# Editing a nanobody against an ArsR/SmtB transcription factor

The target is an ArsR/SmtB family transcription factor from Microbacteriaceae, possibly just one domain of it.

Target sequence: MERSILVDSTATPAITPEDADVARAVRVLALLAEPTRFRIILATQYGPMSVNHLADIVERSPAAVSQHLAKLRAAGLVRRESHGNQAFYSAVDEHAIAIAHAVAMQAEHHADGTSSQHHAGENPT

Starting nanobody: QVQLVESGGGSVQAGGSLRLSCAASGNTSSLDPMGWFRQGPGKEREGVASIIRIVDLKYYTDSVKGRFTISQDNAKNTIYLQMNSLKPEDTAMYFCAGAPPGGGPLDKPESYSYWGRGTQVTVSS

Structure prediction before any mutation:
Amino acid sequence: MERSILVDSTATPAITPEDADVARAVRVLALLAEPTRFRIILATQYGPMSVNHLADIVERSPAAVSQHLAKLRAAGLVRRESHGNQAFYSAVDEHAIAIAHAVAMQAEHHADGTSSQHHAGENPT
Amino acid sequence: QVQLVESGGGSVQAGGSLRLSCAASGNTSSLDPMGWFRQGPGKEREGVASIIRIVDLKYYTDSVKGRFTISQDNAKNTIYLQMNSLKPEDTAMYFCAGAPPGGGPLDKPESYSYWGRGTQVTVSS
């Protein structure tokens, strides 16, 4: 068995391009690991939308959606464009949408395979 | 390999209701979002309503919001459009459409890869 296959006890200070790429990818996943941001990312496939429109779609307050959009924008996952007095948000590209959809598909598969007759808990609103 | 079949169209007087159905068959894992488009006489095809099926997120064009309701039955791979308070200007051929994940804004019909043949809705005054 290769000695370093799973564990490395020696710290290395070097930062490689591949390590920076992985760190960026992990940050994207961390941002998607929040239910409202997850829904916002999926909803962006409907096209550019205001905070109020996204709030209606994801059923959260505009203030909460605005805070989530700020995080998504800082990470480069959505862009903001102004038209008149309104700001509109859209996905930068389709990759985060595809990731969120794949994760949702995987999660549904596990639910179907382990519980087919019971609805666990109530829907949060 | 994906087939979409609409039903439920017909003629109704203004103020009436109709319910459209769209049954999907084949590889339905590539059908998210799904939606309804319409084309009136001498008009371009326009989006009406869409649903991101995996998380049940719904979107409506302004002209139908509050009157139309999109819904789904995932066990039957079917989406529905409940149309209430119909107006003569709702007269159109109604099409069911689907796109793979990451596609599907309502203002870009070209981003939808799968289409039904349509069902006629006629609203008389």

The site is mostly helical, including the target's Arg39, Leu42, Gln45, Tyr46, Ile57 and His101. Numbering is sequential along each chain. All structures and binding changes here are computed, not measured. Each round edits the parent, the best design so far, which stays unless a variant is predicted to bind more tightly.

## Round 1

What follows from changing CDR3 glycine 104 to threonine?

The nanobody is predicted to bind far more weakly, with no reliable pose. Glycine only grazes the target's Gln45 and Tyr46, so a branched side chain may crowd them or strain the loop.

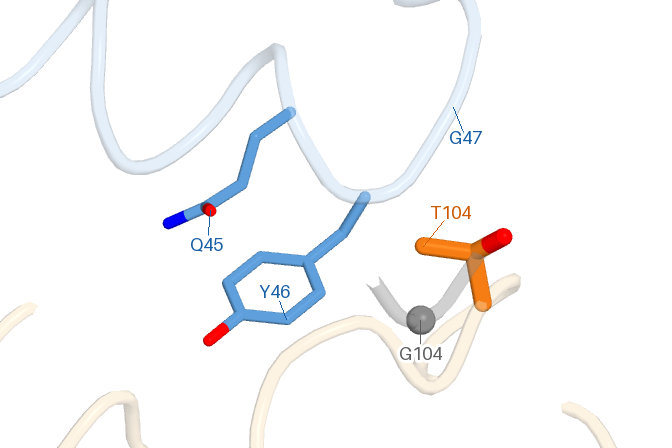
Glycine 104 (old, gray) to threonine (new, orange), with target Gln45, Tyr46 and Gly47 (blue). Dashes in these pictures mark polar contacts in a single prediction; the text follows the consensus of the predictions, so the two can differ.

## Round 2

How do isoleucine 52 to methionine and isoleucine 54 to tyrosine fare in CDR2?

This variant is predicted to bind more weakly, and its placement is uncertain. The parent's Ile52 packs against target Leu42, Gln45 and Tyr46, and its Ile54 against target His101, Ala104, Met105 and Glu108. Either longer replacement could spoil that fit.

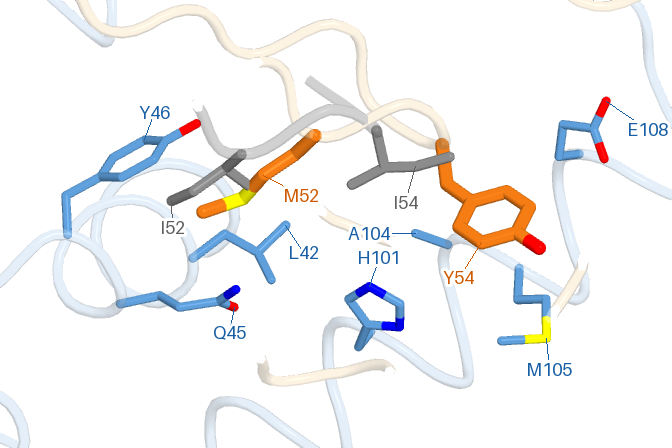
Isoleucine 52 to methionine and isoleucine 54 to tyrosine, near target Leu42, Tyr46 and His101.

## Round 3

What about aspartate 32 to asparagine in CDR1, with serine 50 to aspartate in CDR2?

Predicted binding weakens, and no clear pose emerges. The parent's Asp32 hydrogen-bonds to target His101, and its Ser50 makes a backbone hydrogen bond with target Tyr46. Removing the first charge or placing one beside the ring might be costly.

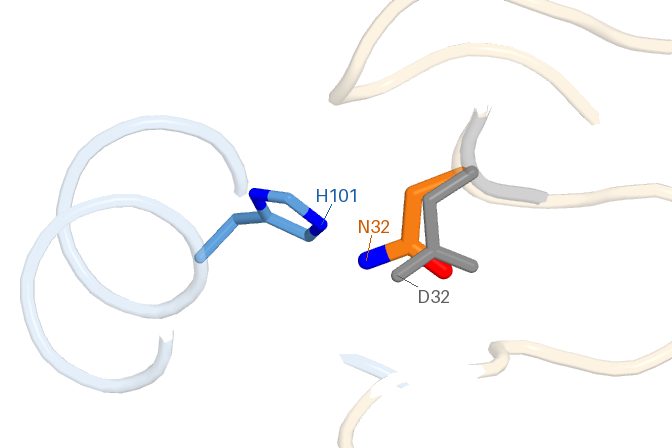
Aspartate 32 to asparagine near target His101, with the variant laid onto the parent's pose.

## Round 4

What do isoleucine 54 to threonine and CDR3 proline 105 to alanine do?

The result is predicted to bind much more weakly and cannot be placed reliably. Both edits trim nonpolar surface, which may thin the packing on target Met105 and Tyr46, respectively.

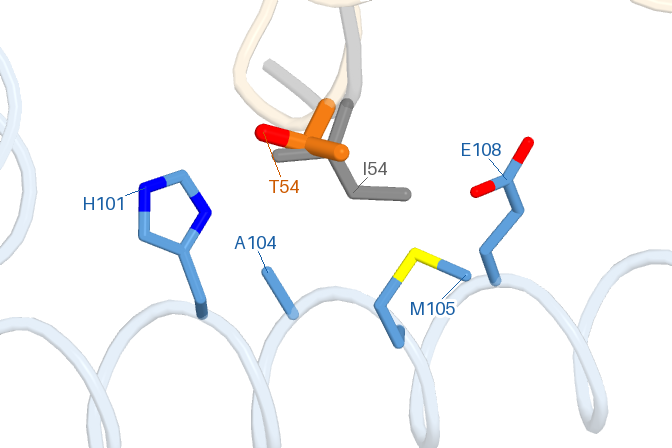
Isoleucine 54 to threonine, with target His101, Ala104, Met105 and Glu108.

## Round 5

How does CDR1 serine 29 to valine combine with glycine 104 to isoleucine?

Computed binding falls sharply, leaving no dependable pose. The nanobody's Ser29 has no steady target contact, so suspicion falls on position 104: isoleucine, like threonine, branches next to the backbone.

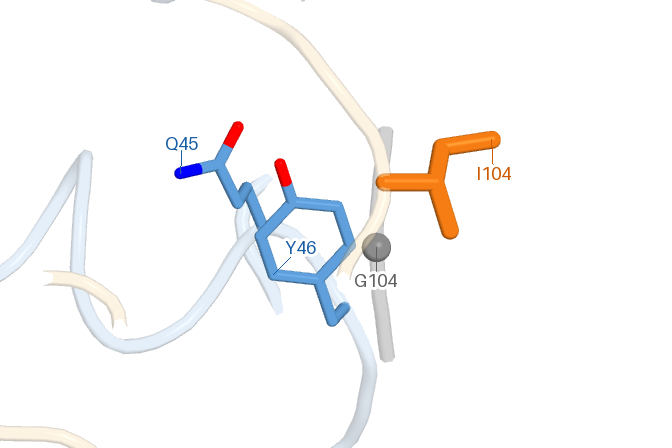
Glycine 104 to isoleucine, with target Gln45 and Tyr46.

## Round 6

What happens with serine 50 to threonine and isoleucine 54 to tyrosine?

The nanobody is predicted to bind far more weakly, its position unresolved. An extra methyl beside target Tyr46 or a ring against the helix carrying target Met105 could be too bulky.

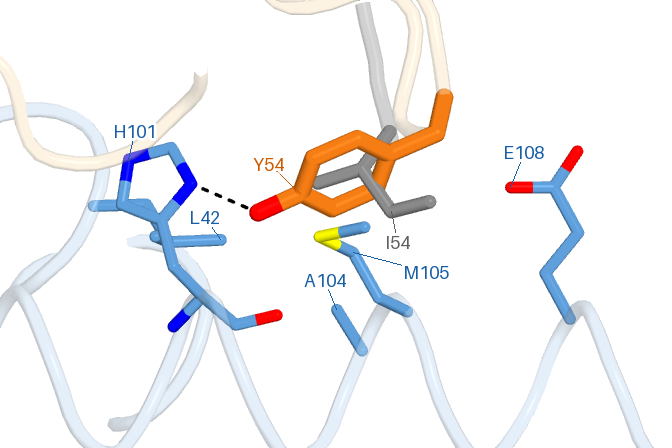
Isoleucine 54 to tyrosine, with target Leu42, His101, Ala104, Met105 and Glu108.

## Round 7

Where do isoleucine 52 to leucine and CDR3 glycine 103 to serine lead?

They give a design predicted to bind more weakly, without a trustworthy pose. Leucine moves the branch of a side chain fitted against target Leu42 and Tyr46, while serine restricts a backbone that skims target Gln45. Either could matter.

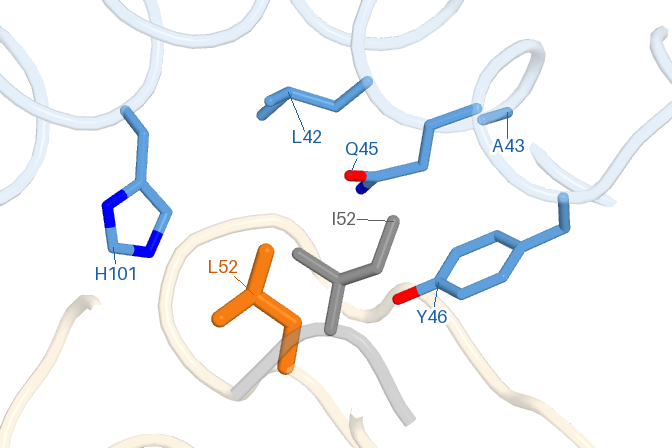
Isoleucine 52 to leucine, near target Leu42, Gln45 and Tyr46.

## Round 8

What comes of serine 50 to tyrosine with proline 105 to tyrosine?

A large drop in binding is predicted, and the pose is undetermined. Both original residues lie against target Tyr46, where two added rings may not fit.

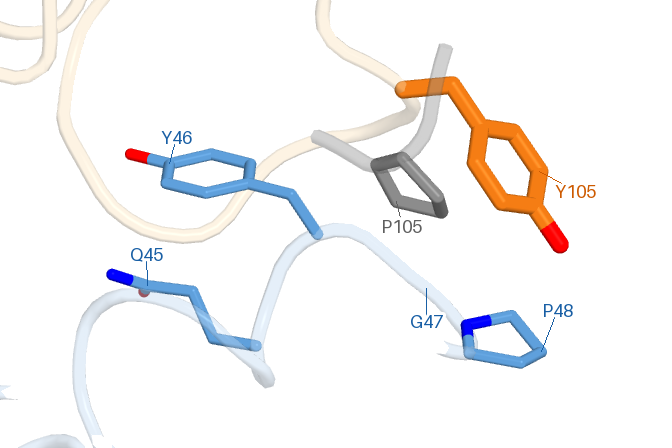
Proline 105 to tyrosine, with target Gln45, Tyr46, Gly47 and Pro48.

## Round 9

How do glycine 104 to histidine and proline 105 to glycine fare?

Predicted binding is about unchanged, so the parent stays. The new histidine makes a backbone-to-backbone hydrogen bond with target Gln45, perhaps offsetting proline's lost packing on target Tyr46. The nanobody's Tyr59 trades target His53 for Met49. Position 104 can apparently hold a larger residue, at least beside a flexible glycine.

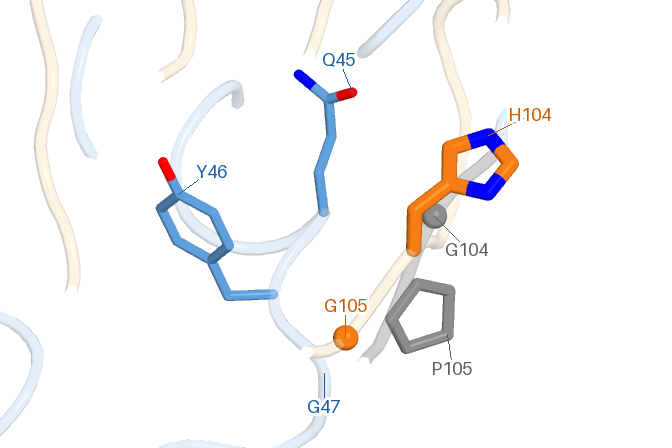
Glycine 104 to histidine and proline 105 to glycine, with target Gln45, Tyr46 and Gly47.

## Round 10

What about CDR1 proline 33 to glutamine with serine 50 to threonine?

This design is predicted to bind much more weakly and finds no convincing pose. A flexible, polar residue replaces the proline resting on target Gln45, but Thr50 also featured in round 6, so blame cannot be assigned.

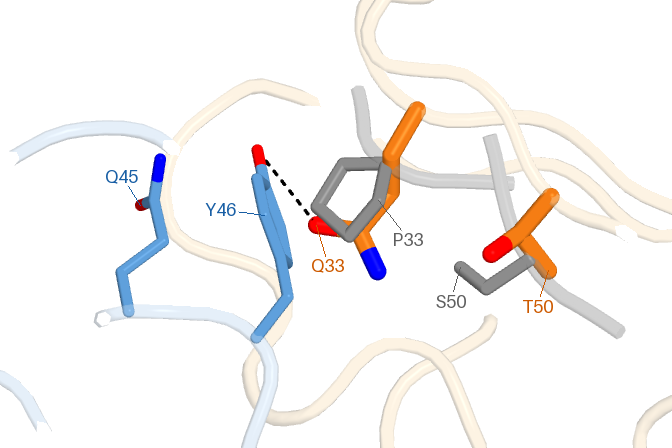
Proline 33 to glutamine and serine 50 to threonine, with target Gln45 and Tyr46.

## Round 11

What does CDR3 proline 101 to arginine do?

The variant is predicted to bind about as tightly as the parent and is not kept. Arginine still packs on target His101, but the pose shifts. The nanobody's Pro33 and Leu106 gain target Tyr46, and its Ile52 gains target Ala43. These gains seem to balance the lost hydrogen bonds of its Asp32 and Ser50.

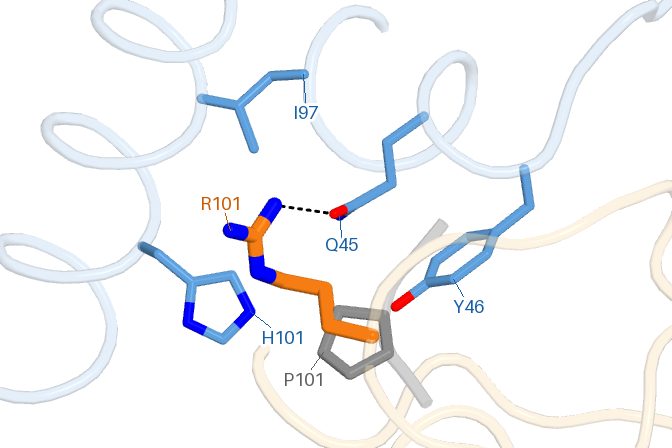
Proline 101 to arginine near target Gln45, Tyr46 and His101, with the parent laid onto the new pose.

## Round 12

How does proline 33 to alanine pair with CDR3 lysine 108 to glutamine?

Binding is expected to be far weaker, with the placement in doubt. The lysine has no steady target contact, so reduced packing by residue 33 on target Gln45 is a plausible, unproven cause.

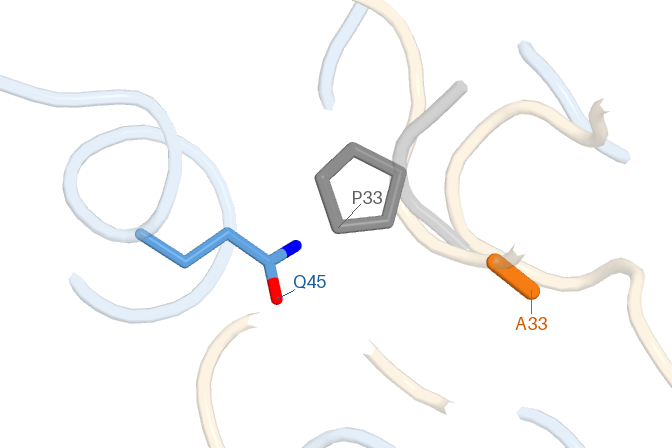
Proline 33 to alanine, with target Gln45.

## Round 13

What follows from proline 33 to valine and CDR2 valine 55 to glycine?

The nanobody is predicted to bind more weakly, with no settled pose. Its Val55 packs on target Leu42 and makes a backbone hydrogen bond with target Arg39. Glycine may loosen CDR2, though the edit at 33 could contribute.

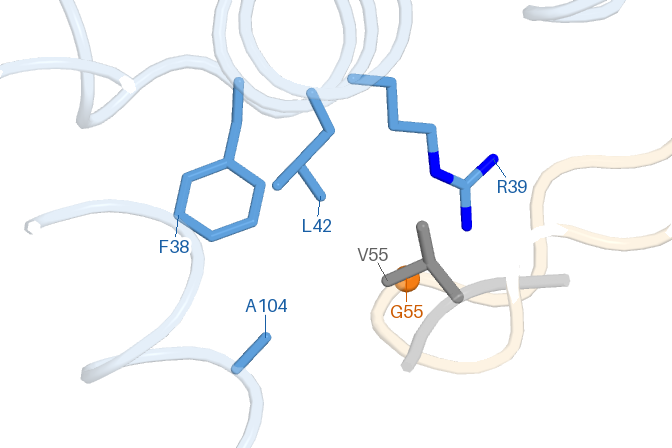
Valine 55 to glycine, with target Phe38, Arg39, Leu42 and Ala104.

## Round 14

And valine 55 to alanine?

This design is predicted to bind more tightly and becomes the parent. Alanine only brushes target Leu42, and the bond to target Arg39 disappears. The nanobody's Leu57 gains target Ala43, while its Ile54 loses target His101. The contacts don't readily explain the gain; perhaps a smaller side chain lets CDR2 settle better.

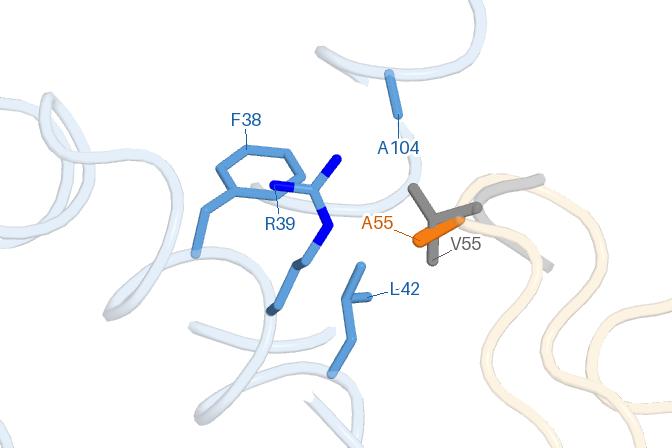
Valine 55 to alanine, with target Phe38, Arg39, Leu42 and Ala104.

## Round 15

What happens with proline 101 to histidine?

The variant is predicted to bind far more weakly. The pose shifts much as in round 11, costing the same hydrogen bonds, although the framework's Asn74 gains one to target Glu108. Unlike arginine, histidine loses target His101 and merely grazes Tyr46, which may explain the difference.

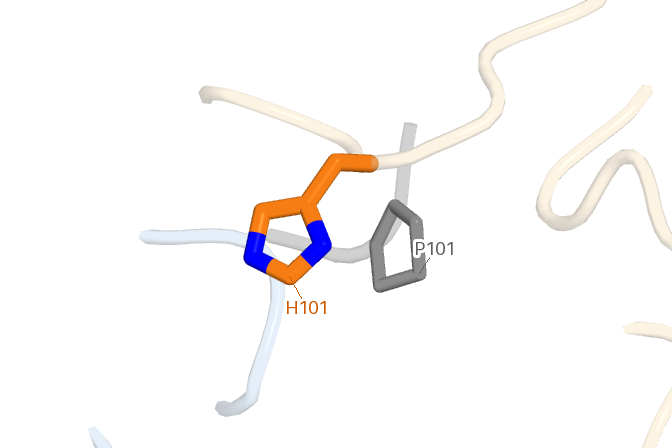
Proline 101 to histidine, with the parent laid onto the new pose and no target residue close enough to draw.

## Round 16

How do CDR1 leucine 31 to isoleucine and proline 101 to arginine fare?

Together they yield a new parent, predicted to bind more tightly. Arginine packs on target His101, with the shift and contact trades of round 11. Residue 31 has no steady target contact before or after. Since arginine alone was neutral on the starting design, the gain may depend on the nanobody's Ile31, Ala55 or both.

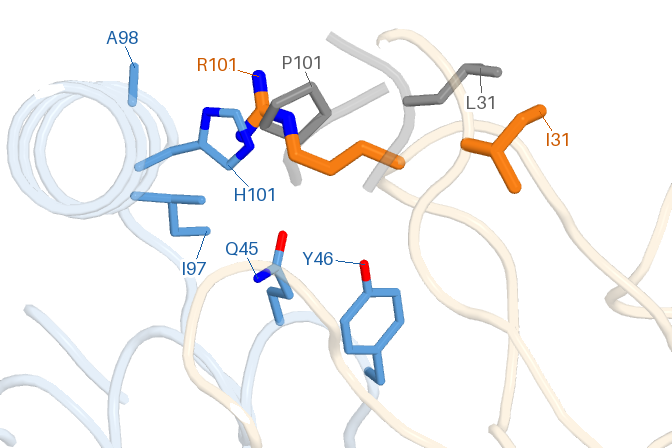
Leucine 31 to isoleucine and proline 101 to arginine, with target Gln45, Tyr46 and His101.

## Round 17

What about CDR2 lysine 58 to valine with arginine 101 to asparagine?

Predicted binding drops steeply, and no credible pose remains. The lysine only skims target Ile57, whereas arginine rests on target His101. Asparagine may not make that contact, though the edits are not separated.

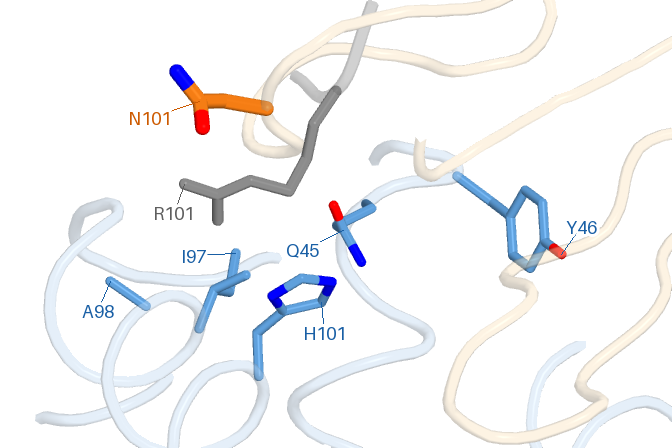
Arginine 101 to asparagine, with target Gln45, Tyr46 and His101.

## Round 18

What do proline 33 to valine and glycine 103 to serine do?

The design is predicted to bind more tightly, and both edits are kept. Valine preserves proline's packing on target Tyr46, which serine, like glycine, only brushes. The nanobody's Ile54 gains target Leu42, and its Arg101 gains target Gln45. Both edits appeared earlier in weaker variants, so their effects probably depend on companion edits or pose.

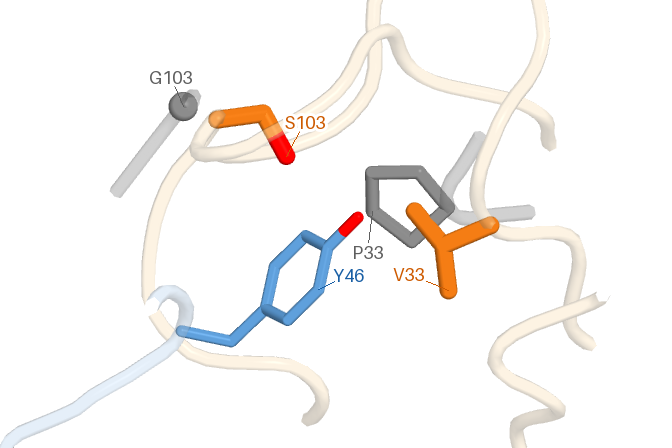
Proline 33 to valine and glycine 103 to serine, with target Tyr46.

## What the target wants

The best design, from round 18, carries Ile31, Val33, Ala55, Arg101 and Ser103. It is predicted to bind far more tightly than the start, with a moderately confident interface.

Final nanobody: QVQLVESGGGSVQAGGSLRLSCAASGNTSSIDVMGWFRQGPGKEREGVASIIRIADLKYYTDSVKGRFTISQDNAKNTIYLQMNSLKPEDTAMYFCAGAPRGSGPLDKPESYSYWGRGTQVTVSS

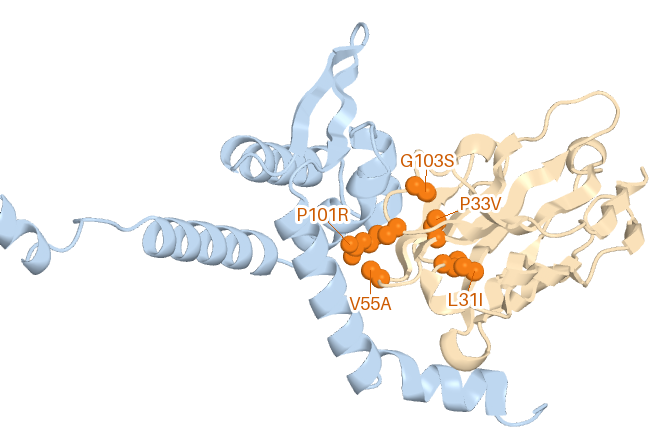
The final complex, target pale blue and nanobody pale orange, with side chains that differ from the start as orange spheres.

The predictions favor nonpolar cover for target Tyr46, supplied by the nanobody's Val33, Ile52 and Leu106. Its Ile54 packs on target Leu42, His101, Ala104 and Met105, while its Leu57 and Tyr59 cover target Ile57. Target His101 takes hydrogen bonds from the nanobody's Asp32 and Arg101. From the framework, Lys65 forms a salt bridge with target Asp56, and Asn74 hydrogen-bonds to target Glu108.

On the nanobody, the predictions favor alanine at 55, a side chain at 101 that can pack on target His101, and keeping Ser50, Ile52 and Ile54, although those three were only changed alongside other edits. They argue against histidine at 101 and against side chains branched next to the backbone at 104.